The target was a response regulatory domain-containing protein from Hyphomicrobiales: MIARRVLILEDSLIIAMEAEEILHEIGVDTVEIASNLEQAIAAINADRYDFALLDVNLGEAMSFGFARLLMERGIPFGFVSGYSNTQDFPPDMQDVPLLVKPFDEMAMQHFLGKLFDDK

The starting binder was a nanobody, numbered sequentially along the chain: QVQLVETGGGLVQPGGSLRLSCTASGFTFSKRFMNWVRQAPGKGLEWLSRINRNGSTTKYADSVKGRFTISRDNAKNTLYLQMNSLQPDDTAVYFCARLKRGSSSSDFGGFSWGQGTQVTVSS

Predicted complex (target, then binder):
């Protein structure tokens, strides 16, 4: 595993911590958790990240605007969602790798394979 | 069967210290992140601290940062919480907790935890 620093954007601390623990088991060095868009923006302005996990629905906001910012900065990312259907995503984001909740280590490994596989 | 048993609670004066212990069984303790949570009277659960598998990385809620220290002894399957500078609003039942896998729960039902140990801070 060559991913060293990962950002998780997720408004549920408990879900974010589950993802963090799984990522560390896979070999990620550092995981930063942002619970809202303001924290996520501050995080990418403060440090470099090898990839990000973005929960689609952050309660009062969606993560698509932040995803567009990551695209502009060349930061790889994938979405986390309770639904497997991406028909309502922006057209240019419908092929972004998706991790469906609930997830485990196997689902995370498969998701990361998709995120980095076309190299 | 996962079992987590908290001990070390008690009555302490403001400004005092306590050290909580949690003995774990029914899972491979050294392979899991561990957490402390608490529930104050009439309030919901509050996450306090997390420690990684070998103890090299710790995280704290702002409400306890600088006052509480999480640690673990993997040889003894024991998690610790050193609580310093205790104040009356630290009064709560304290729980040792481990995340369940595959639940992806947005609430504290995503933890396995023990029966808790009562901490009371009163003059």
């Amino acid at each position: 595993m060559i991913a060293r620093r990962v950002l998780i954007l997720e408004d549920s601390l408990i879900i974010a911590m589950e993802a963090e623990e799984i990522l560390h088991e896979i070999g990620v060095d550092t995981v930063e958790i942002a619970s809202n868009l303001e924290q996520a923006i501050a995080a990418i302005n403060a440090d470099r990240y090898d990839f990000a996990l973005l929960d689609v629905n952050l309660g009062e906001a969606m993560s698509f605007g932040f995803a567009r910012l990551l695209m502009e900065r060349g930061i790889p990312f994938g979405f986390v969602s309770g639904y497997s259907n991406t028909q309502d995503f922006p057209p240019d984001m419908q092929d972004v790798p998706l991790l469906v909740k609930p997830f485990d280590e196997m689902a995370m490994q498969h998701f990361l394979g998709k995120l980095f596989d076309d190299k | 069967q996962v079992q987590l048993v908290e001990t070390g609670g008690g009555l302490v004066q403001p400004g005092g210290s306590l050290r909580l212990s949690c003995t774990a069984s029914g899972f491979t303790f050294s392979k899991r992140f561990m957490n402390w949570v608490r529930q104050a009277p009439g309030k919901g659960l509050e996450w306090l601290s997390r420690i990684n598998r070998n103890g090299s990385t710790t995280k704290y809620a702002d409400s306890v940062k600088g006052r509480f220290t999480i640690s673990r002894d993997n040889a003894k399957n024991t998690l610790y919480l050193q609580m310093n500078s205790l104040q009356p609003d630290d009064t709560a039942v304290y729980f040792c907790a481990r995340l369940k896998r595959g639940s992806s729960s947005s609430d504290f039902g995503g933890f396995s935890w023990g029966q808790g140990t009562q901490v009371t801070v009163s003059s």

The site was largely a helical face of the target, from Leu13 to Glu25, with loop residues Ser12, Lys101, Pro102 and Phe103 alongside. The binder's Trp47, Leu99, Phe108 and Phe111 covered a hydrophobic patch of Leu13, Ile14 and Met17. Its Arg32, Arg50 and Arg101 formed salt bridges with the acidic Glu20, Glu21 and Glu25 cluster, while its CDR3 backbone hydrogen-bonded to Glu18.

All structures and binding changes here were computed, not measured. Each round added one mutation to the reference, the best design up to that point.

Round 1 tried S104N, and per the model, binding moved neither up nor down appreciably. In CDR3, Ser104 lay against the target's Pro102 and hydrogen-bonded to Glu18 and the Phe103 backbone. Asparagine kept all this, adding a side-chain bond to Glu18 and packing on Phe103. The extra contacts brought no clear gain, so serine stayed.

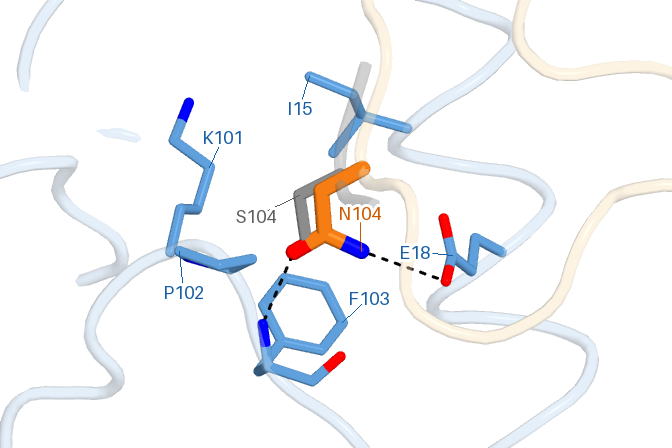
S104N, with the old side chain in gray, the new one in orange, and target residues including Glu18, Pro102 and Phe103 in blue. These views use one predicted model apiece and draw its polar contacts as dashes; the description keeps to bonds found in a majority of the models.

Versus the reference, the F33L variant of round 2 was predicted to be the weaker binder. Phe33 in CDR1 spanned the target's Glu20, Glu21 and His24. Leucine kept the glutamate contacts but lost His24. Elsewhere, the binder's Trp47 left Met17 and Ser104 lost its hydrogen bonds, suggesting that the larger ring helped seat the whole nanobody.

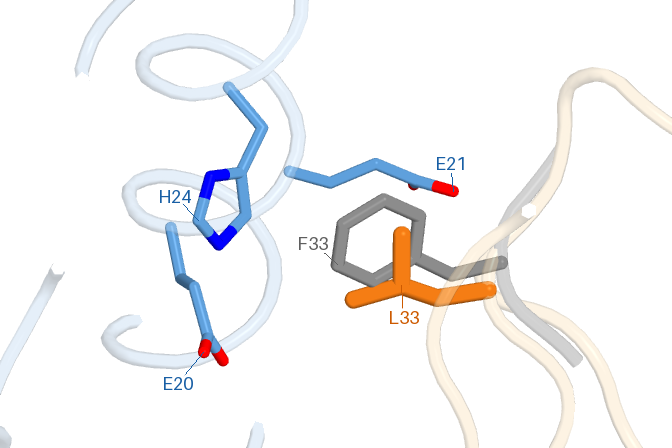
F33L beside target Glu20, Glu21 and His24.

With K100Y included in round 3, the binder was expected to underperform the reference by a wide margin. Lys100 in CDR3 only grazed the target's Glu18, yet the tyrosine variant could not be placed reliably. So slight a contact did not explain the loss; perhaps the ring disturbed the loop's shape.

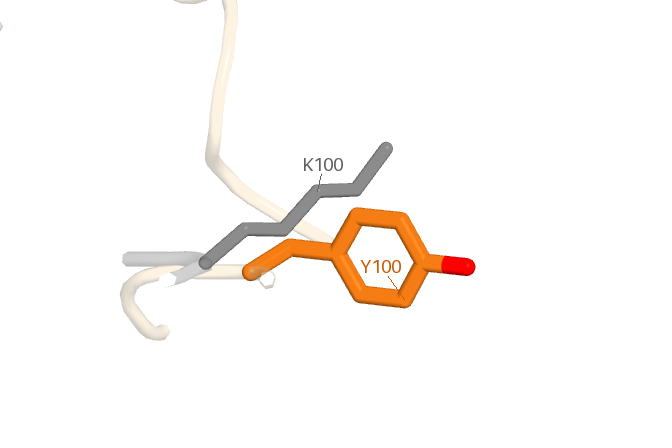
K100Y overlaid on the earlier pose, with no target residue near enough to draw.

Bearing K59H in round 4, the binder was predicted to bind more strongly. Lys59 in CDR2 brushed the target's Glu20 and Val31, and histidine brushed only Glu20. No new contact accounted for the gain. This variant became the reference, and K59H was carried forward.

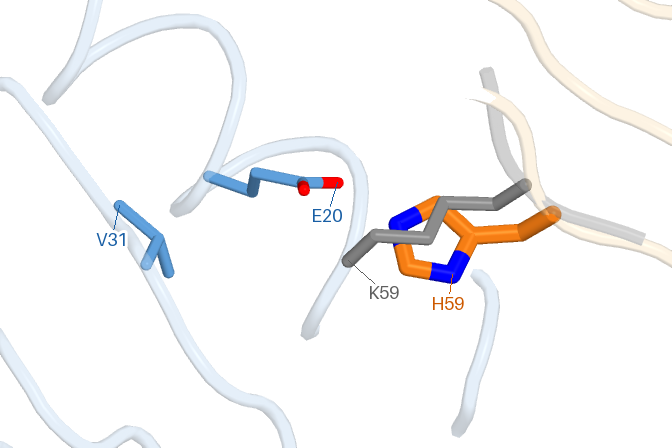
K59H near target Glu20 and Val31.

Round 5 made D107F, and predicted binding was severely impaired. Asp107 in CDR3 had scarcely reached the target's Ile14, whereas phenylalanine packed against both Leu13 and Ile14. However, the binder's Trp47 lost Leu13, and Ser104 lost Glu18 and Pro102. The new hydrophobic contact apparently came at the expense of established ones.

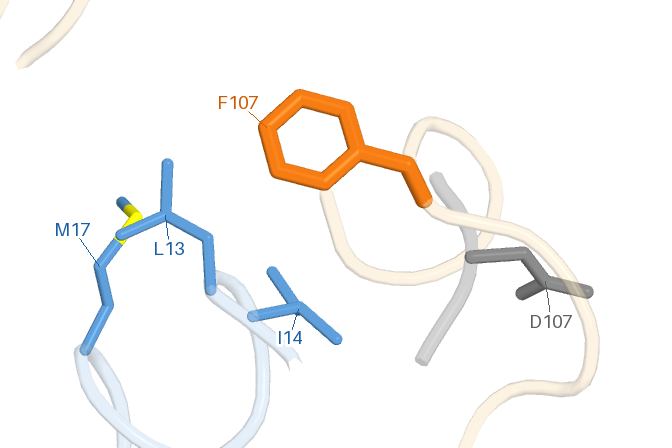
D107F with target Leu13, Ile14 and Met17.

After S105F in round 6, modelled binding moved sharply downward. Ser105 in CDR3 had lightly touched the target's Ser12, Ile14, Ile15 and Glu18. Phenylalanine made a backbone hydrogen bond to Ser12 and pressed against Ile15, Glu18, Pro102 and Phe103, while the binder's Arg101 gained contact with Glu18. But neighbouring Ser104 lost its hold entirely, as though the ring had crowded it out.

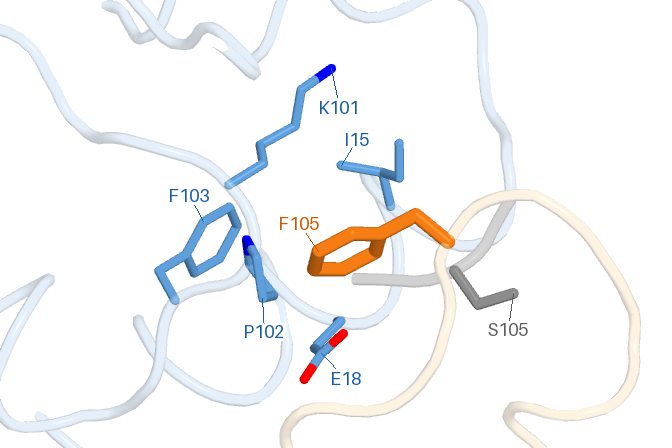
S105F among target Ile15, Glu18, Lys101, Pro102 and Phe103.

The S106E variant of round 7 was computed to be about as good a binder as the reference. Ser106 in CDR3 skimmed the target's Ser12, Ile14 and Ile15, and glutamate settled more firmly against Ser12 and Ile15. The position seemed to tolerate a flexible acid without profiting from it, and the mutation was not kept.

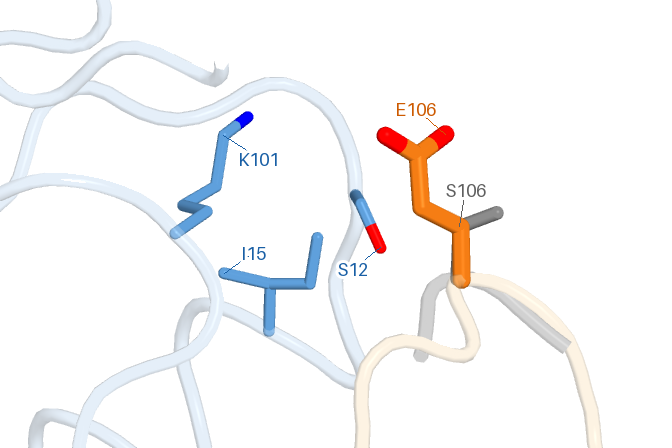
S106E near target Ser12, Ile15 and Lys101.

With S106H in round 8, the binder was expected to fall behind the reference. Histidine rested on the target's Ile15, which serine had only skimmed, but lacked glutamate's packing on Ser12. A rigid ring may have fitted less comfortably, though the contacts gave no clear cause.

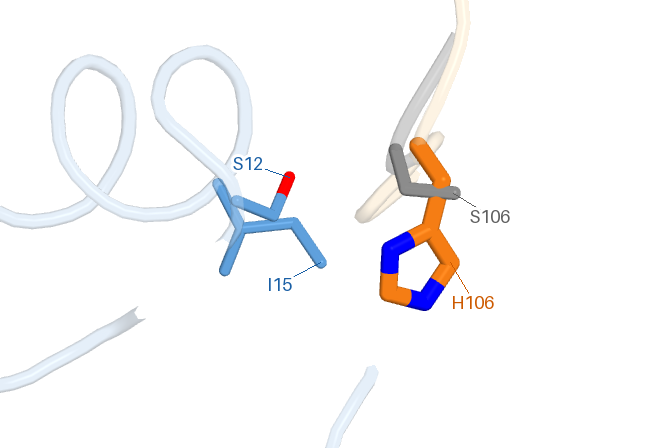
S106H near target Ser12 and Ile15.

Carrying D107M in round 9, the binder was predicted to bind far less strongly. Aspartate's faint touch on the target's Ile14 gave way to no lasting contact, and the binder's Ser104 lost its hydrogen bonds to Glu18 and Phe103. Since both hydrophobic replacements disturbed Ser104, Asp107 plausibly helped maintain the shape of CDR3.

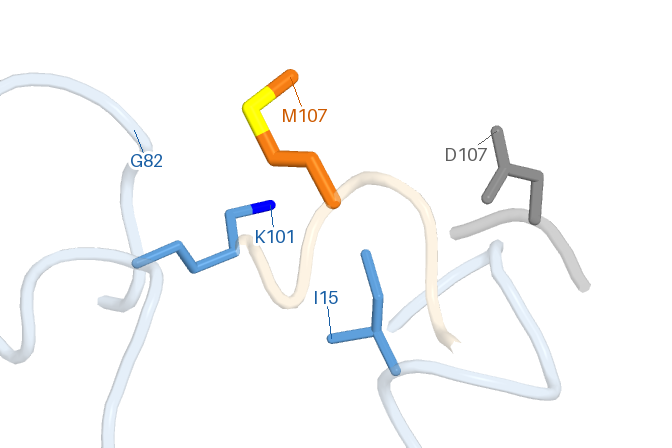
D107M with target Ile15, Gly82 and Lys101, the old binder overlaid on the new pose.

Round 10 introduced F108H, which greatly impaired modelled binding. Phe108 in CDR3 had rested on the target's Ile14, while histidine found no stable partner. Histidine is aromatic too, but its smaller, more polar ring was probably a poor match for an aliphatic side chain.

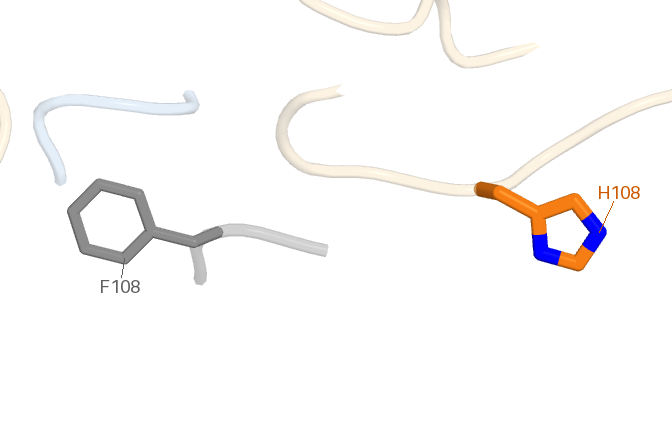
F108H, the old binder overlaid on the new pose, with no target residue near enough to draw.

Round 11 tried F108G, and per the model, binding fell steeply. Removing the side chain removed the packing on the target's Ile14, and the binder's Ser104 also came away from Pro102. Together, the two replacements suggested that this position needed hydrophobic bulk.

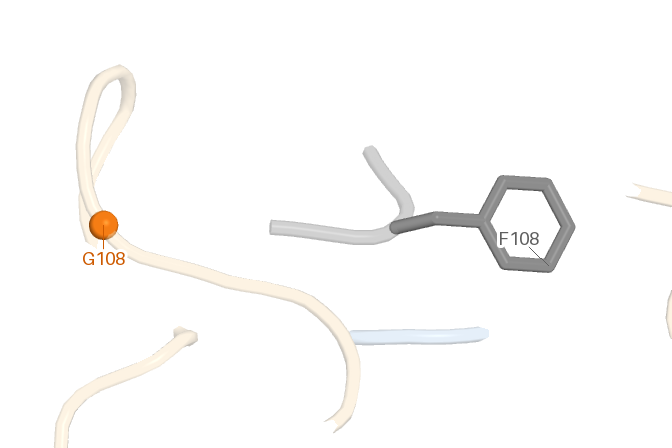
F108G, the old binder overlaid on the new pose, with no target residue in drawing range.

Versus the reference, the G102R variant of round 12 was predicted to be much the weaker binder. The backbone of Gly102 in CDR3 had hydrogen-bonded to the target's Glu18. Arginine merely grazed Glu18 and Phe103, forming no salt bridge, and the binder's Ser104 lost its hydrogen bonds as well. Glycine permits backbone angles that other residues resist, which may have let the loop wrap around Glu18.

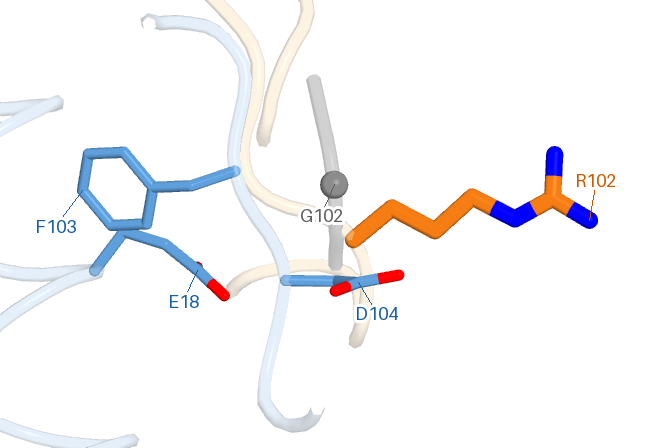
G102R beside target Glu18, Phe103 and Asp104.

With R53N included in round 13, the binder was expected to outbind the reference. Arg53 in CDR2 had made only glancing contact with the target's His24 and Glu25, whereas asparagine hydrogen-bonded to His24. A short amide seemingly suited this end of the helix better than a long cation with no firm partner. R53N joined K59H in the new reference.

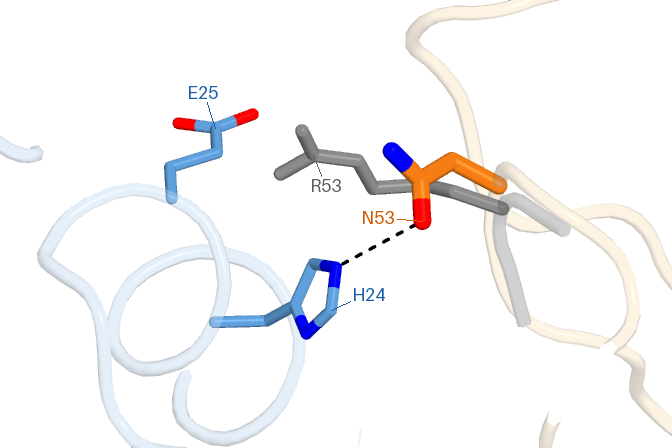
R53N beside target His24 and Glu25.

Bearing F111D in round 14, the binder was predicted to hold the target far less strongly. Phe111 in CDR3 had shared the target's Ile14 with Phe108, and the aspartate variant yielded no trustworthy bound arrangement. Trading a nonpolar ring for a charge likely removed packing and made burial costly.

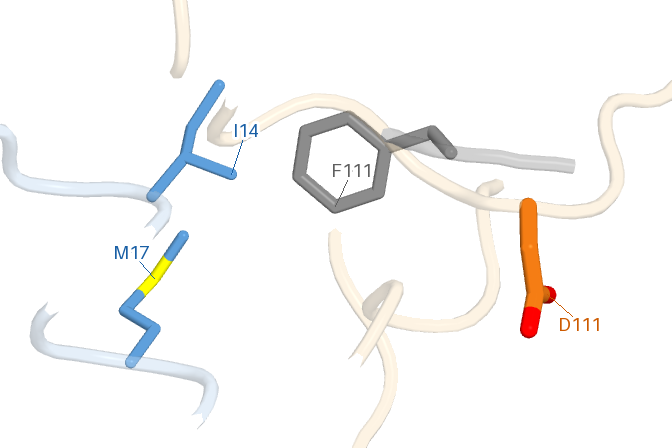
F111D overlaid on the earlier pose, with target Ile14 and Met17.

In round 15, F33K left computed binding badly impaired. The binder's ring over target Glu20, Glu21 and His24 was gone, and the variant's placement was too uncertain to read contacts from. Although lysine complements glutamate in charge, this result and F33L both pointed to a need for a broad, flat side chain.

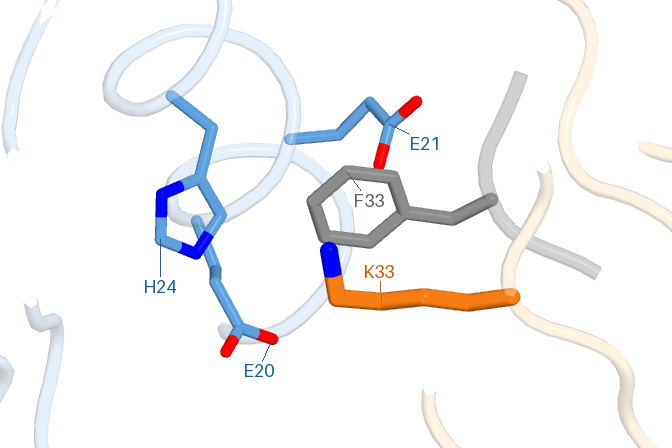
F33K with target Glu20, Glu21 and His24.

After R50L in round 16, modelled binding dropped far below the reference. Arg50 in CDR2 had both leaned on the target's Met17 and formed a salt bridge with Glu20. With leucine, no dependable complex emerged. Leucine offers hydrophobic surface but neither arginine's reach nor its charge, which may have been the trouble.

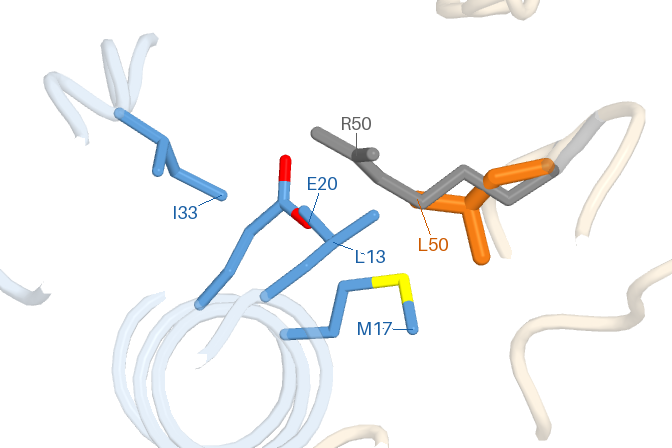
R50L overlaid on the earlier pose, with target Leu13, Met17, Glu20 and Ile33.

The K31R variant of round 17 was predicted to bind about as well as the reference. Lys31 in CDR1 sat at the fringe of the target's Glu21 and Glu25, and arginine just reached Glu21. The swap preserved the charge without creating a salt bridge, and lysine stayed.

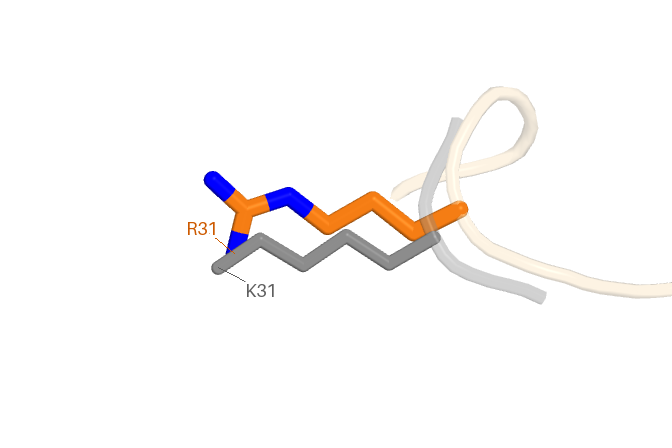
K31R, with no target residue close enough to show.

With K100R in round 18, the binder was expected to track the reference closely. Neither lysine nor arginine engaged the target consistently, and the reference stood. Set beside K100Y, this suggested that a flexible, positive side chain mattered here indirectly, perhaps through the loop itself.

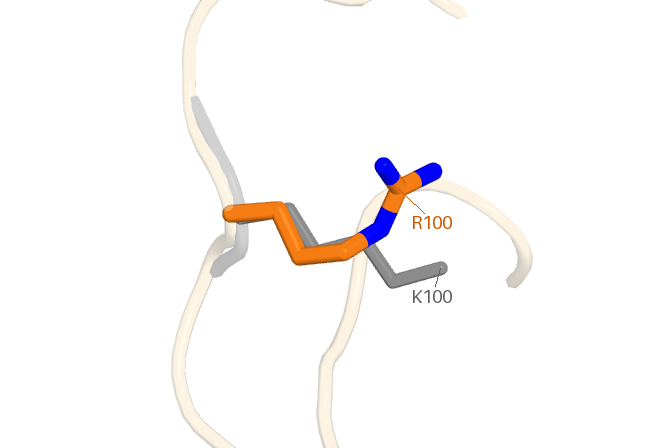
K100R, with no target residue in drawing range.

The best design overall was K59H+R53N, predicted to bind better than the start, with moderate confidence in its modelled interface: QVQLVETGGGLVQPGGSLRLSCTASGFTFSKRFMNWVRQAPGKGLEWLSRINNNGSTTHYADSVKGRFTISRDNAKNTLYLQMNSLQPDDTAVYFCARLKRGSSSSDFGGFSWGQGTQVTVSS

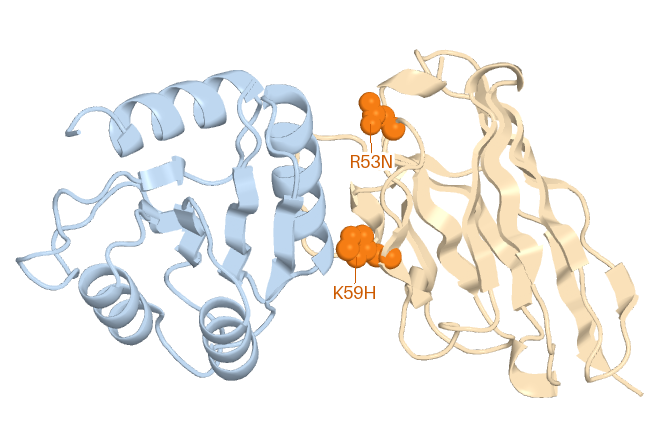
The final complex, with the target in pale blue, the binder in pale orange, and the K59H+R53N side chains as orange spheres.

For this target, the predictions favored a binder matching both the hydrophobic and acidic parts of the helix. Large nonpolar side chains at binder positions 108 and 111 covered the target's Ile14, with Trp47 and Leu99, never varied, extending that cover across Leu13 and Met17. The acidic part favored the binder's Phe33 over Glu20, Glu21 and His24, and its Arg50 against Met17 and Glu20. The binder's Arg32 and Arg101, also untested, supplied the other salt bridges. In CDR3, the preference was for Gly102 and a small polar residue at 104, both presenting their backbone to the target's Glu18.

The predicted gains came from the binder's margins: a short amide at 53 for the target's His24 and, for unclear reasons, histidine at 59. The predictions disfavored shrinking the binder's contact phenylalanines or making them polar, replacing Arg50 with leucine, putting rings at 100, 105 or 106, adding bulk at 102, and making 107 hydrophobic. Extra CDR3 packing did not pay when existing contacts were lost with it.